User: What is the target, and where does the binder sit on it?

Expert: The target is a bacterial DM2 domain-containing protein. The binder, a nanobody, is modelled against a mostly helical surface that mixes hydrophobic and charged side chains. All structures here, and all verdicts on whether a swap helps binding, are computed rather than measured.

User: Here is the target: MAKSTNALQQPMNLSPELSAVTGKSTMTRAEVVSAMWDYIKKHDLQNPENKREIMSDGLLKPVFGKDKVTMFEMNKLISPHMTKA

And the starting nanobody: QLQLQESGPGLVKPSETLSLTCTVSGGPINNVNYAWGWIRQPPGKGLEWIGHIFFGGFTTYEPSLENRVTISVDTSKNQFSLKLSSVTAADTAVYYCARTDLATDGEHRGQGTLVTVSS

The predicted pose of the binder on its target:
């Protein structure tokens, strides 16, 4: 076996809630995090009054479980939505 | 072994732009688990965060500095940088680059570089 397993490159099955944000049901962890940042940027969800905060929209609320999250906690909040494929 | 090394001019004239580079060795900068940032310590004062850059290019900056600061990444050189425009003597400080581990909140800081703003 020539391939090594890297946690960021391991395929993950996504919860329905996370899949609704990313548009796919199976992704690597790195792809999920990148897609989350792309979604936040596309929908302008950084709080202009506190730029450390992401504001949850209708799709992010079920994933984060909160109306506002910090950029520092986002990776921790998405982890329960992923399981090894 | 992860190492962060600041580089740039130690002396900057008032009204000019302070520009520093952090060279990262021992691991790739393009990693979704980390944020990369700049801290400074003015003489006789505590540490002040300047800002962070996250995966995907998102930045957060100290509000009082936001209009003067840019943090950027060059993944091909494994470096990130600080530009702080329109400097005054108040910007004299030891500047540190740092990595924040978003899973643990752990911080790894460079050794720091003194930048003096003076005529």
């Amino acid at each position: 076996m020539a391939k090594s397993t890297n946690a960021l490159q391991q395929p993950m099955n996504l919860s329905p809630e996370l899949s609704a944000v990313t548009g796919k049901s199976t992704m690597t962890r790195a792809e999920v995090v990148s897609a989350m940042w792309d979604y936040i940027k596309k929908h302008d969800l950084q709080n202009p009054e506190n730029k450390r905060e992401i504001m949850s929209d209708g799709l992010l609320k079920p994933v984060f479980g909160k109306d506002k999250v910090t950029m520092f906690e986002m990776n921790k909040l998405i982890s329960p939505h992923m399981t090894k494929a | 072994q992860l190492q962060l090394q600041e580089s740039g001019p130690g002396l900057v004239k008032p009204s000019e732009t302070l520009s520093l580079t952090c060279t990262v060795s021992g691991g790739p900068i393009n990693n979704v688990n980390y944020a990369w940032g700049w801290i400074r310590q003015p003489p006789g004062k505590g540490l002040e965060w300047i800002g962070h850059i996250f995966f995907g290019g998102f930045t957060t900056y100290e509000p009082s500095l936001e209009n003067r600061v840019t943090i950027s990444v060059d993944t091909s050189k494994n470096q990130f940088s600080l530009k702080l425009s329109s400097v005054t003597a108040a910007d004299t400080a030891v500047y540190y680059c740092a990595r924040t581990d978003l899973a643990t909140d752990g911080e790894h800081r460079g050794q720091g570089t003194l930048v003096t703003v003076s005529s």

How do they meet?

Expert: Numbering runs sequentially along each chain, with no antibody scheme. The nanobody's CDR2 lies across target W37, M71 and F72, CDR1 reaches A30 and V33, and CDR3 meets F72 and K76. Each mutant is compared with the reference, the best design so far.

User: What does A103→K in the binder's CDR3 do?

Expert: Predicted affinity decreases sharply. Alanine only grazes target K76, and with lysine the nanobody cannot be placed reliably. Repulsion from target K76 and R29 is a plausible cause.

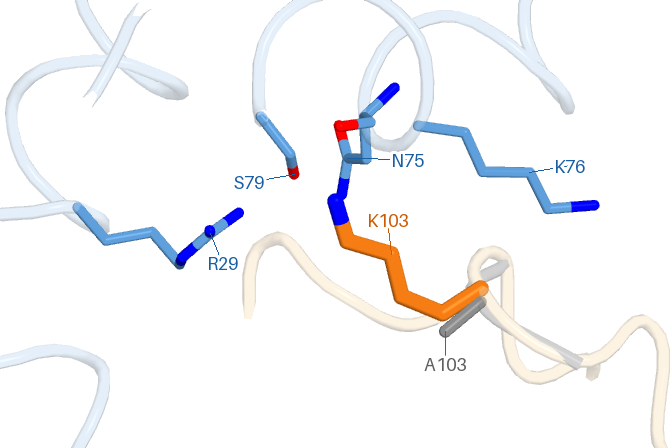
A103→K overlaid on the reference pose near target R29 and K76, with the old side chain gray, the new one orange and target residues blue. These views use one predicted model apiece and draw its polar contacts as dashes; the text follows the consensus of the predictions, so the two can differ.

User: And A103→E?

Expert: The modelled interface improves greatly, and this mutant becomes the reference. Glutamate forms a salt bridge with target R29 that alanine cannot make. Elsewhere, binder G56 gains a backbone hydrogen bond to target K41, and binder T60 settles against target F72, so the benefit may not come from the charge pair itself.

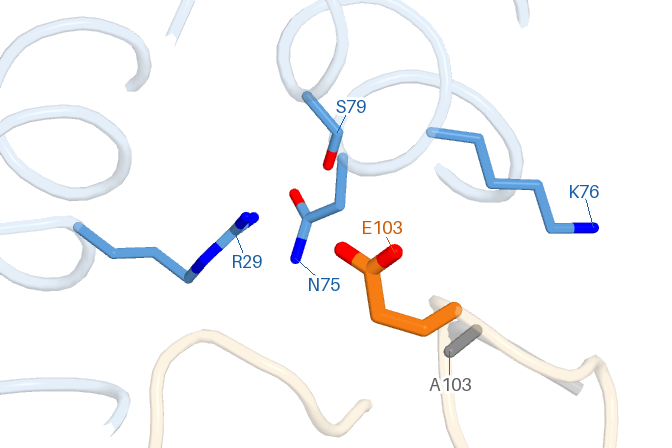
A103→E beside target R29, N75, K76 and S79.

User: What about F55→H in CDR2?

Expert: It is expected to be a stronger binder, and the swap is carried forward alongside E103. Phenylalanine rests against target S34 and W37. Histidine keeps that packing and adds a hydrogen bond to S34, suggesting that a polar ring suits this partly polar spot.

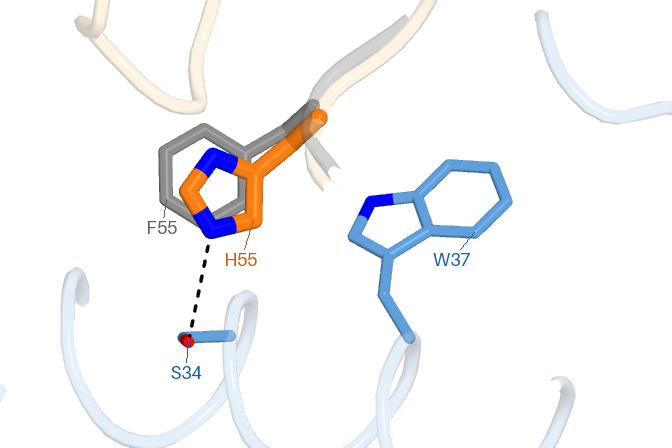
F55→H with target S34 and W37.

User: Next door, how does G56→Q fare?

Expert: Predicted affinity is about the same, so the reference stands. Glutamine retains the backbone bond to target K41, leans on W37, and hydrogen bonds to D38 and the backbone of S34. However, binder F58 loses contact with target M71, which may offset those gains.

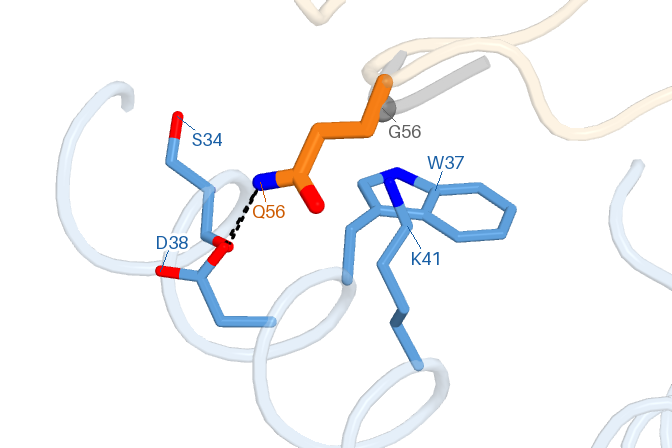
G56→Q among target S34, W37, D38 and K41.

User: What happens with F54→V, also in CDR2?

Expert: The modelled interface deteriorates severely. Phenylalanine nestles against target W37, M71 and F72, whereas valine yields no dependable binding arrangement. Its short, branched side chain probably cannot span this hydrophobic patch.

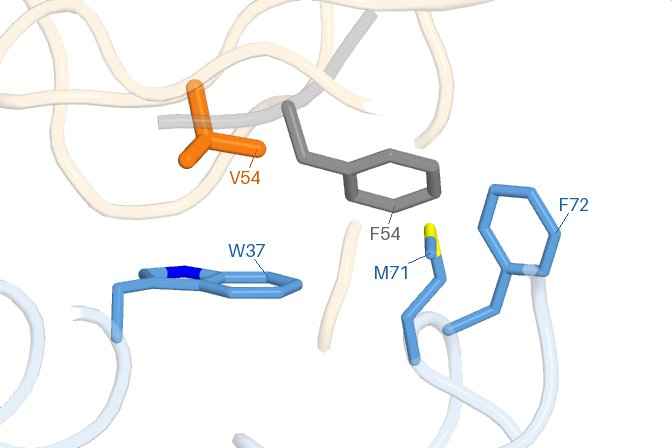
F54→V with target W37, M71 and F72.

User: And L102→T in CDR3?

Expert: This mutant is expected to be a much weaker binder. Leucine lies against target F72 and N75, but with threonine the complex becomes uncertain. A shorter, more polar side chain would likely cover the F72 ring poorly.

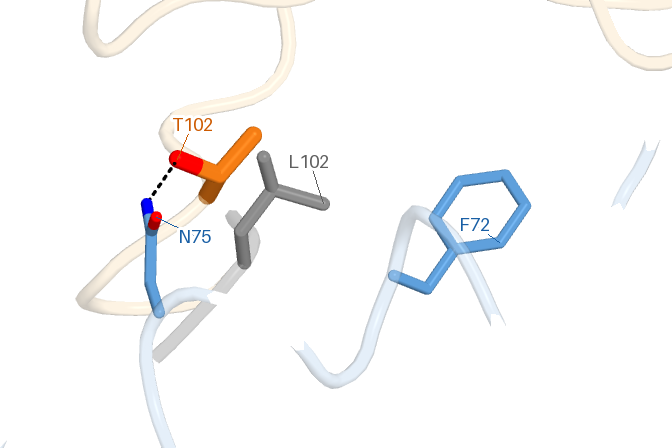
L102→T beside target F72 and N75.

User: How about F54→N?

Expert: Predicted affinity decreases steeply, and no trustworthy placement emerges. Asparagine is small and polar, so it presumably cannot replace the ring's hydrophobic contact with target W37, M71 and F72.

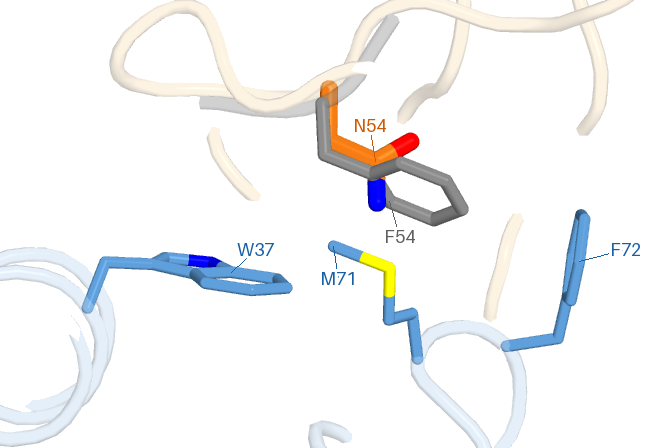
F54→N overlaid on the reference pose at target W37, M71 and F72.

User: What does F54→L give?

Expert: A large decrease in predicted affinity, with the nanobody's position unresolved. Leucine is sizeable and hydrophobic, so greasiness alone seems insufficient. The patch formed by target W37, M71 and F72 appears to favor a flat aromatic ring.

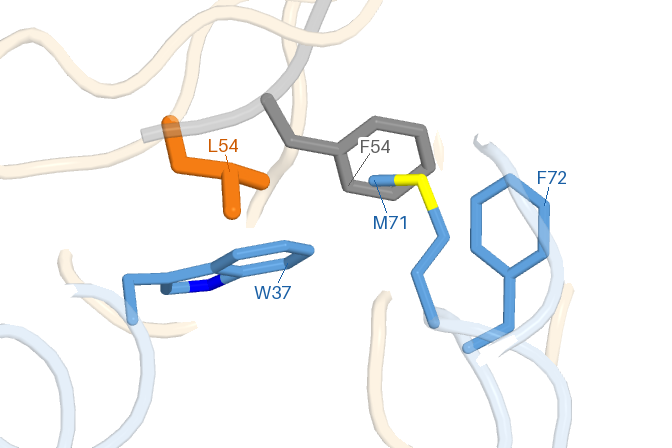
F54→L against target W37, M71 and F72.

User: Further along CDR2, what about F58→S?

Expert: The modelled interface deteriorates drastically. In the reference, F58 spreads over target W37, I40, K41, Q46 and M71. The serine mutant has no convincing fit, probably because so small a side chain leaves that broad surface uncovered.

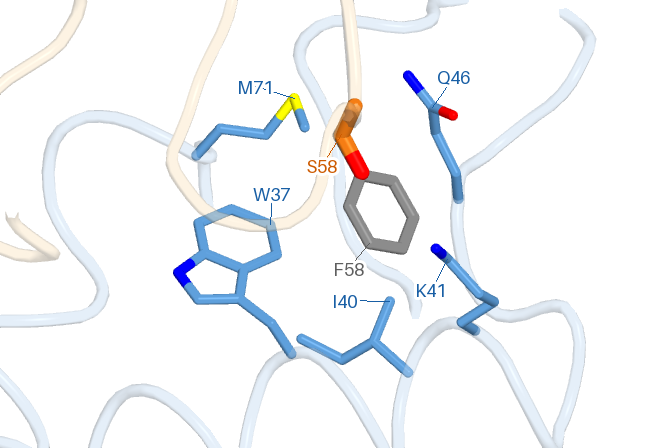
F58→S overlaid on the reference pose at target W37, I40, K41, Q46 and M71.

User: How does D105→E in CDR3 compare?

Expert: It is expected to be a weaker binder. Aspartate and glutamate both form a salt bridge with target K76, so the contacts do not explain the difference. The longer side chain may be harder to hold in place.

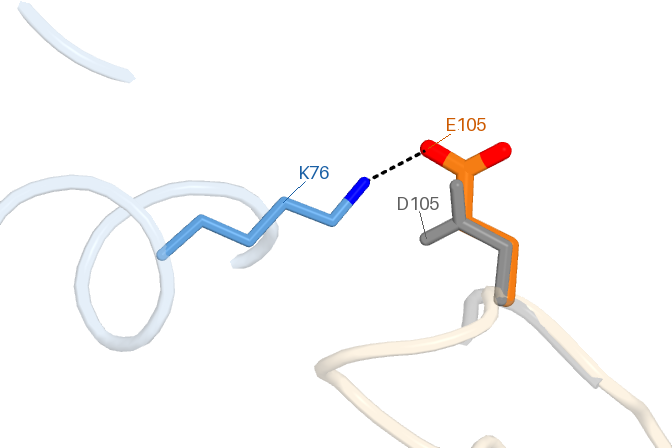
D105→E with target K76.

User: What is the effect of G56→D?

Expert: Predicted affinity decreases greatly. Glycine bonds to target K41 through its backbone, while the aspartate mutant cannot be positioned with confidence. The new negative charge would sit near target D38, which may repel it.

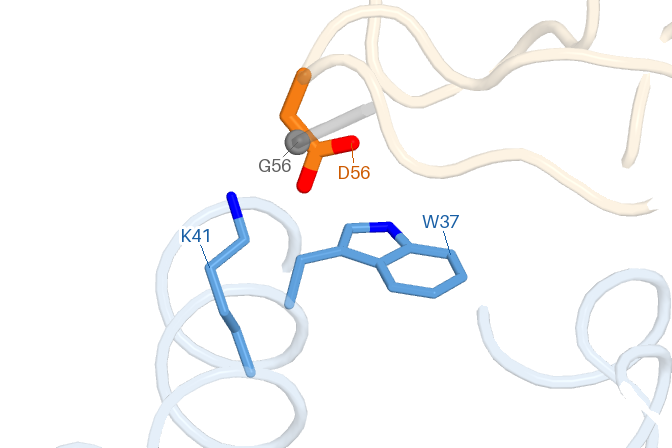
G56→D overlaid on the reference pose near target W37 and K41.

User: And L102→I?

Expert: The modelled interface deteriorates badly, with no settled arrangement replacing leucine's contact with target F72 and N75. Isoleucine matches leucine in size but, like threonine, branches next to the backbone. That points to shape as the requirement here.

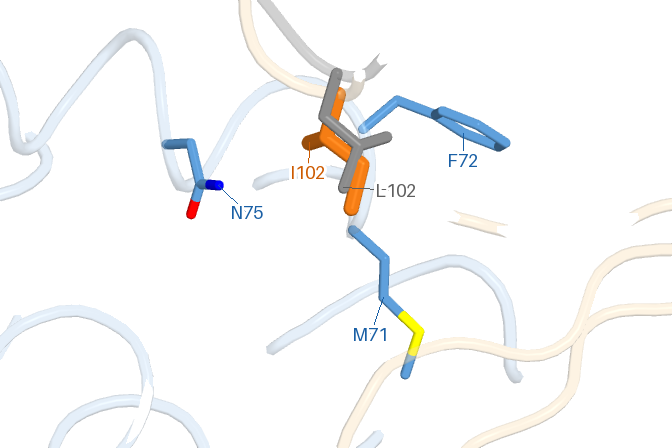
L102→I with target M71, F72 and N75.

User: Over in CDR1, what does V32→G do?

Expert: The result is expected to be a far weaker binder. Valine touches target A30 and V33 and makes a backbone hydrogen bond to N75. With glycine the binding geometry is uncertain, perhaps because that packing disappears and the loop loosens.

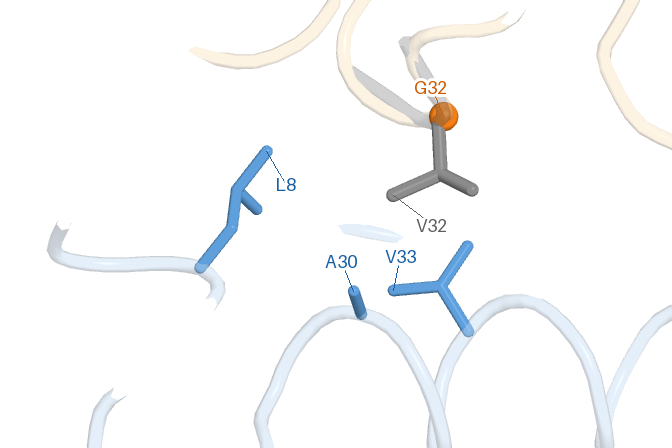
V32→G overlaid on the reference pose near target L8, A30 and V33.

User: What about E103→D?

Expert: Predicted affinity holds roughly steady, and glutamate stays. In the current reference, E103 no longer shows its salt bridge to target R29 and only brushes N75, K76 and S79. Aspartate makes that bridge without a clear benefit, suggesting that it contributes little.

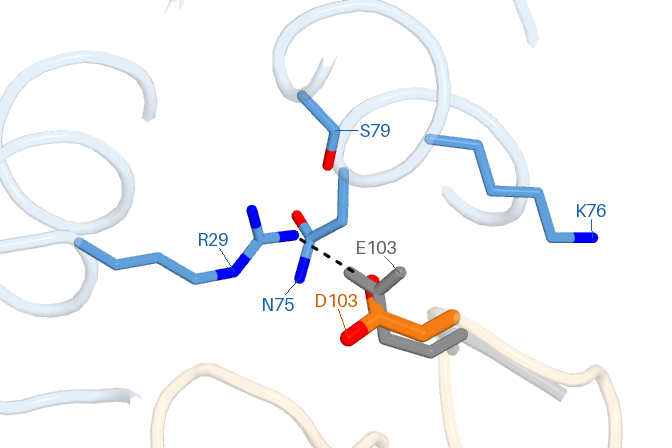
E103→D near target R29, N75, K76 and S79.

User: How does G56→K fare?

Expert: Predicted affinity increases, making this the new reference. Lysine preserves the backbone bond to target K41, lies along W37 and forms a salt bridge with D38. Charge matching with D38 would fit the whole pattern at this position: positive lysine helps, neutral glutamine changes little and negative aspartate hurts.

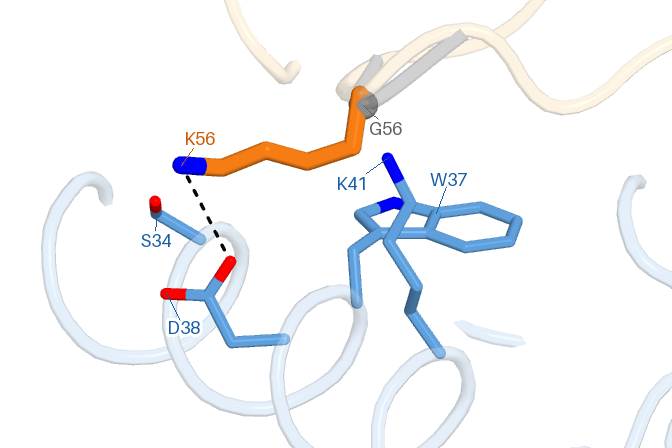
G56→K among target S34, W37, D38 and K41.

User: With K56 in place, what does F54→N do?

Expert: The modelled interface again deteriorates severely, leaving no reliable complex. The added lysine apparently cannot compensate for removing the ring from target W37, M71 and F72.

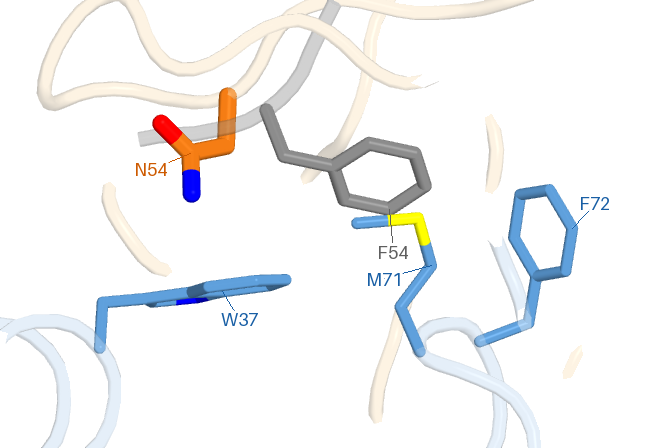
F54→N with target W37, M71 and F72.

User: And D105→L?

Expert: Predicted affinity decreases. Leucine gives up the salt bridge with target K76 and merely skims F72. Such a light hydrophobic contact probably does not repay the lost charge pair.

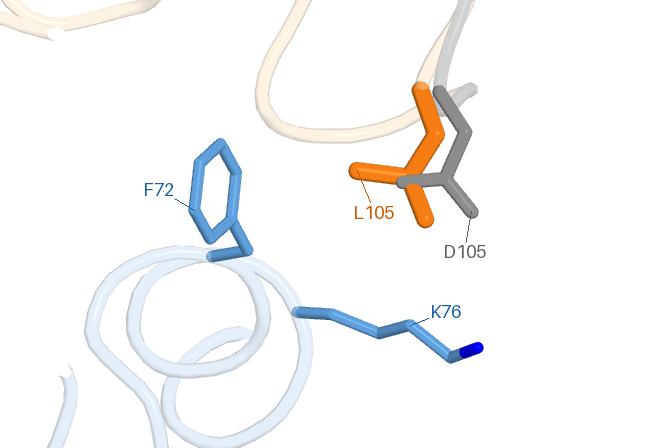
D105→L near target F72 and K76.

User: How does F54→V behave on this reference?

Expert: As before, it is expected to be a much weaker binder. The ring's fit against target W37, M71 and F72 gives way to a doubtful placement, consistent with valine being too small for the patch.

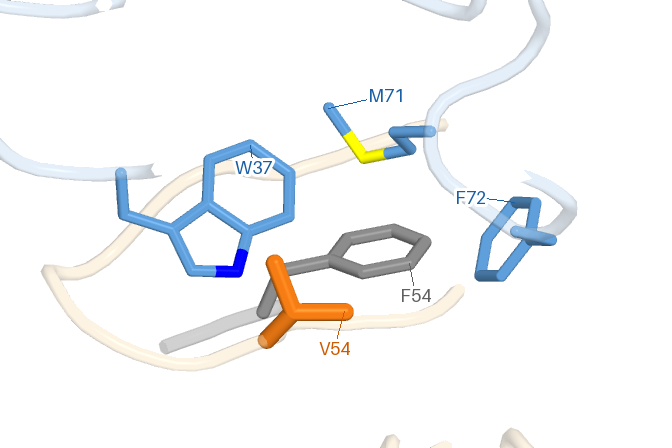
F54→V beside target W37, M71 and F72.

User: What happens with E103→Q?

Expert: Predicted affinity is essentially unchanged, so the reference is kept. Where glutamate makes only glancing contact, glutamine rests on target N75 and hydrogen bonds to its backbone. Meanwhile, binder H55 loses its hydrogen bond to target S34. A negative charge at 103 seems dispensable.

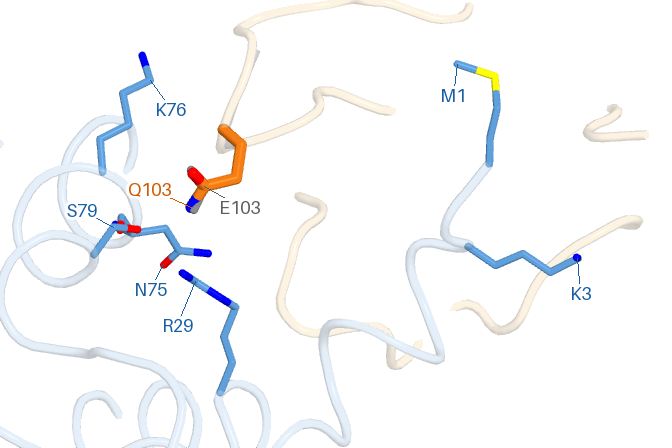
E103→Q near target R29, N75, K76 and S79.

User: Which design comes out best overall?

Expert: The one carrying F55→H + G56→K + A103→E. Its interface is modelled with confidence, and it is expected to be a much stronger binder than the start.

Its sequence is: QLQLQESGPGLVKPSETLSLTCTVSGGPINNVNYAWGWIRQPPGKGLEWIGHIFHKGFTTYEPSLENRVTISVDTSKNQFSLKLSSVTAADTAVYYCARTDLETDGEHRGQGTLVTVSS

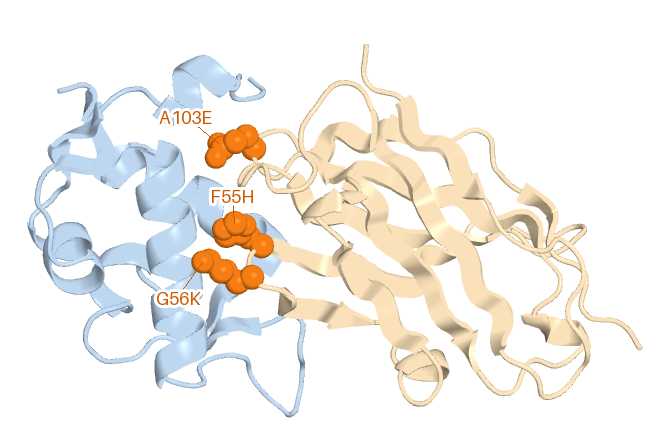
The whole final complex, with the target pale blue, the binder pale orange and the side chains of F55→H + G56→K + A103→E as orange spheres.

User: So what does this target want from a binder?

Expert: The predictions favor a closely fitted hydrophobic core. That means phenylalanine at binder positions 54 and 58 over target W37, M71 and their neighbors, leucine at 102 against target F72, and valine at 32 against target A30 and V33.

Around that core, they favor polar side chains matched to their partners: histidine at 55 beside target S34, lysine at 56 facing target D38, and aspartate at 105 facing target K76. At binder position 103, glutamate does far better than alanine, and aspartate or glutamine serves about as well as glutamate.

They disfavor replacing the rings at 54 and 58 with smaller side chains, branching near the backbone at 102, removing the side chain at 32, and lengthening or losing the acid at 105. They also argue against putting like charges together, as with aspartate at 56 or lysine at 103.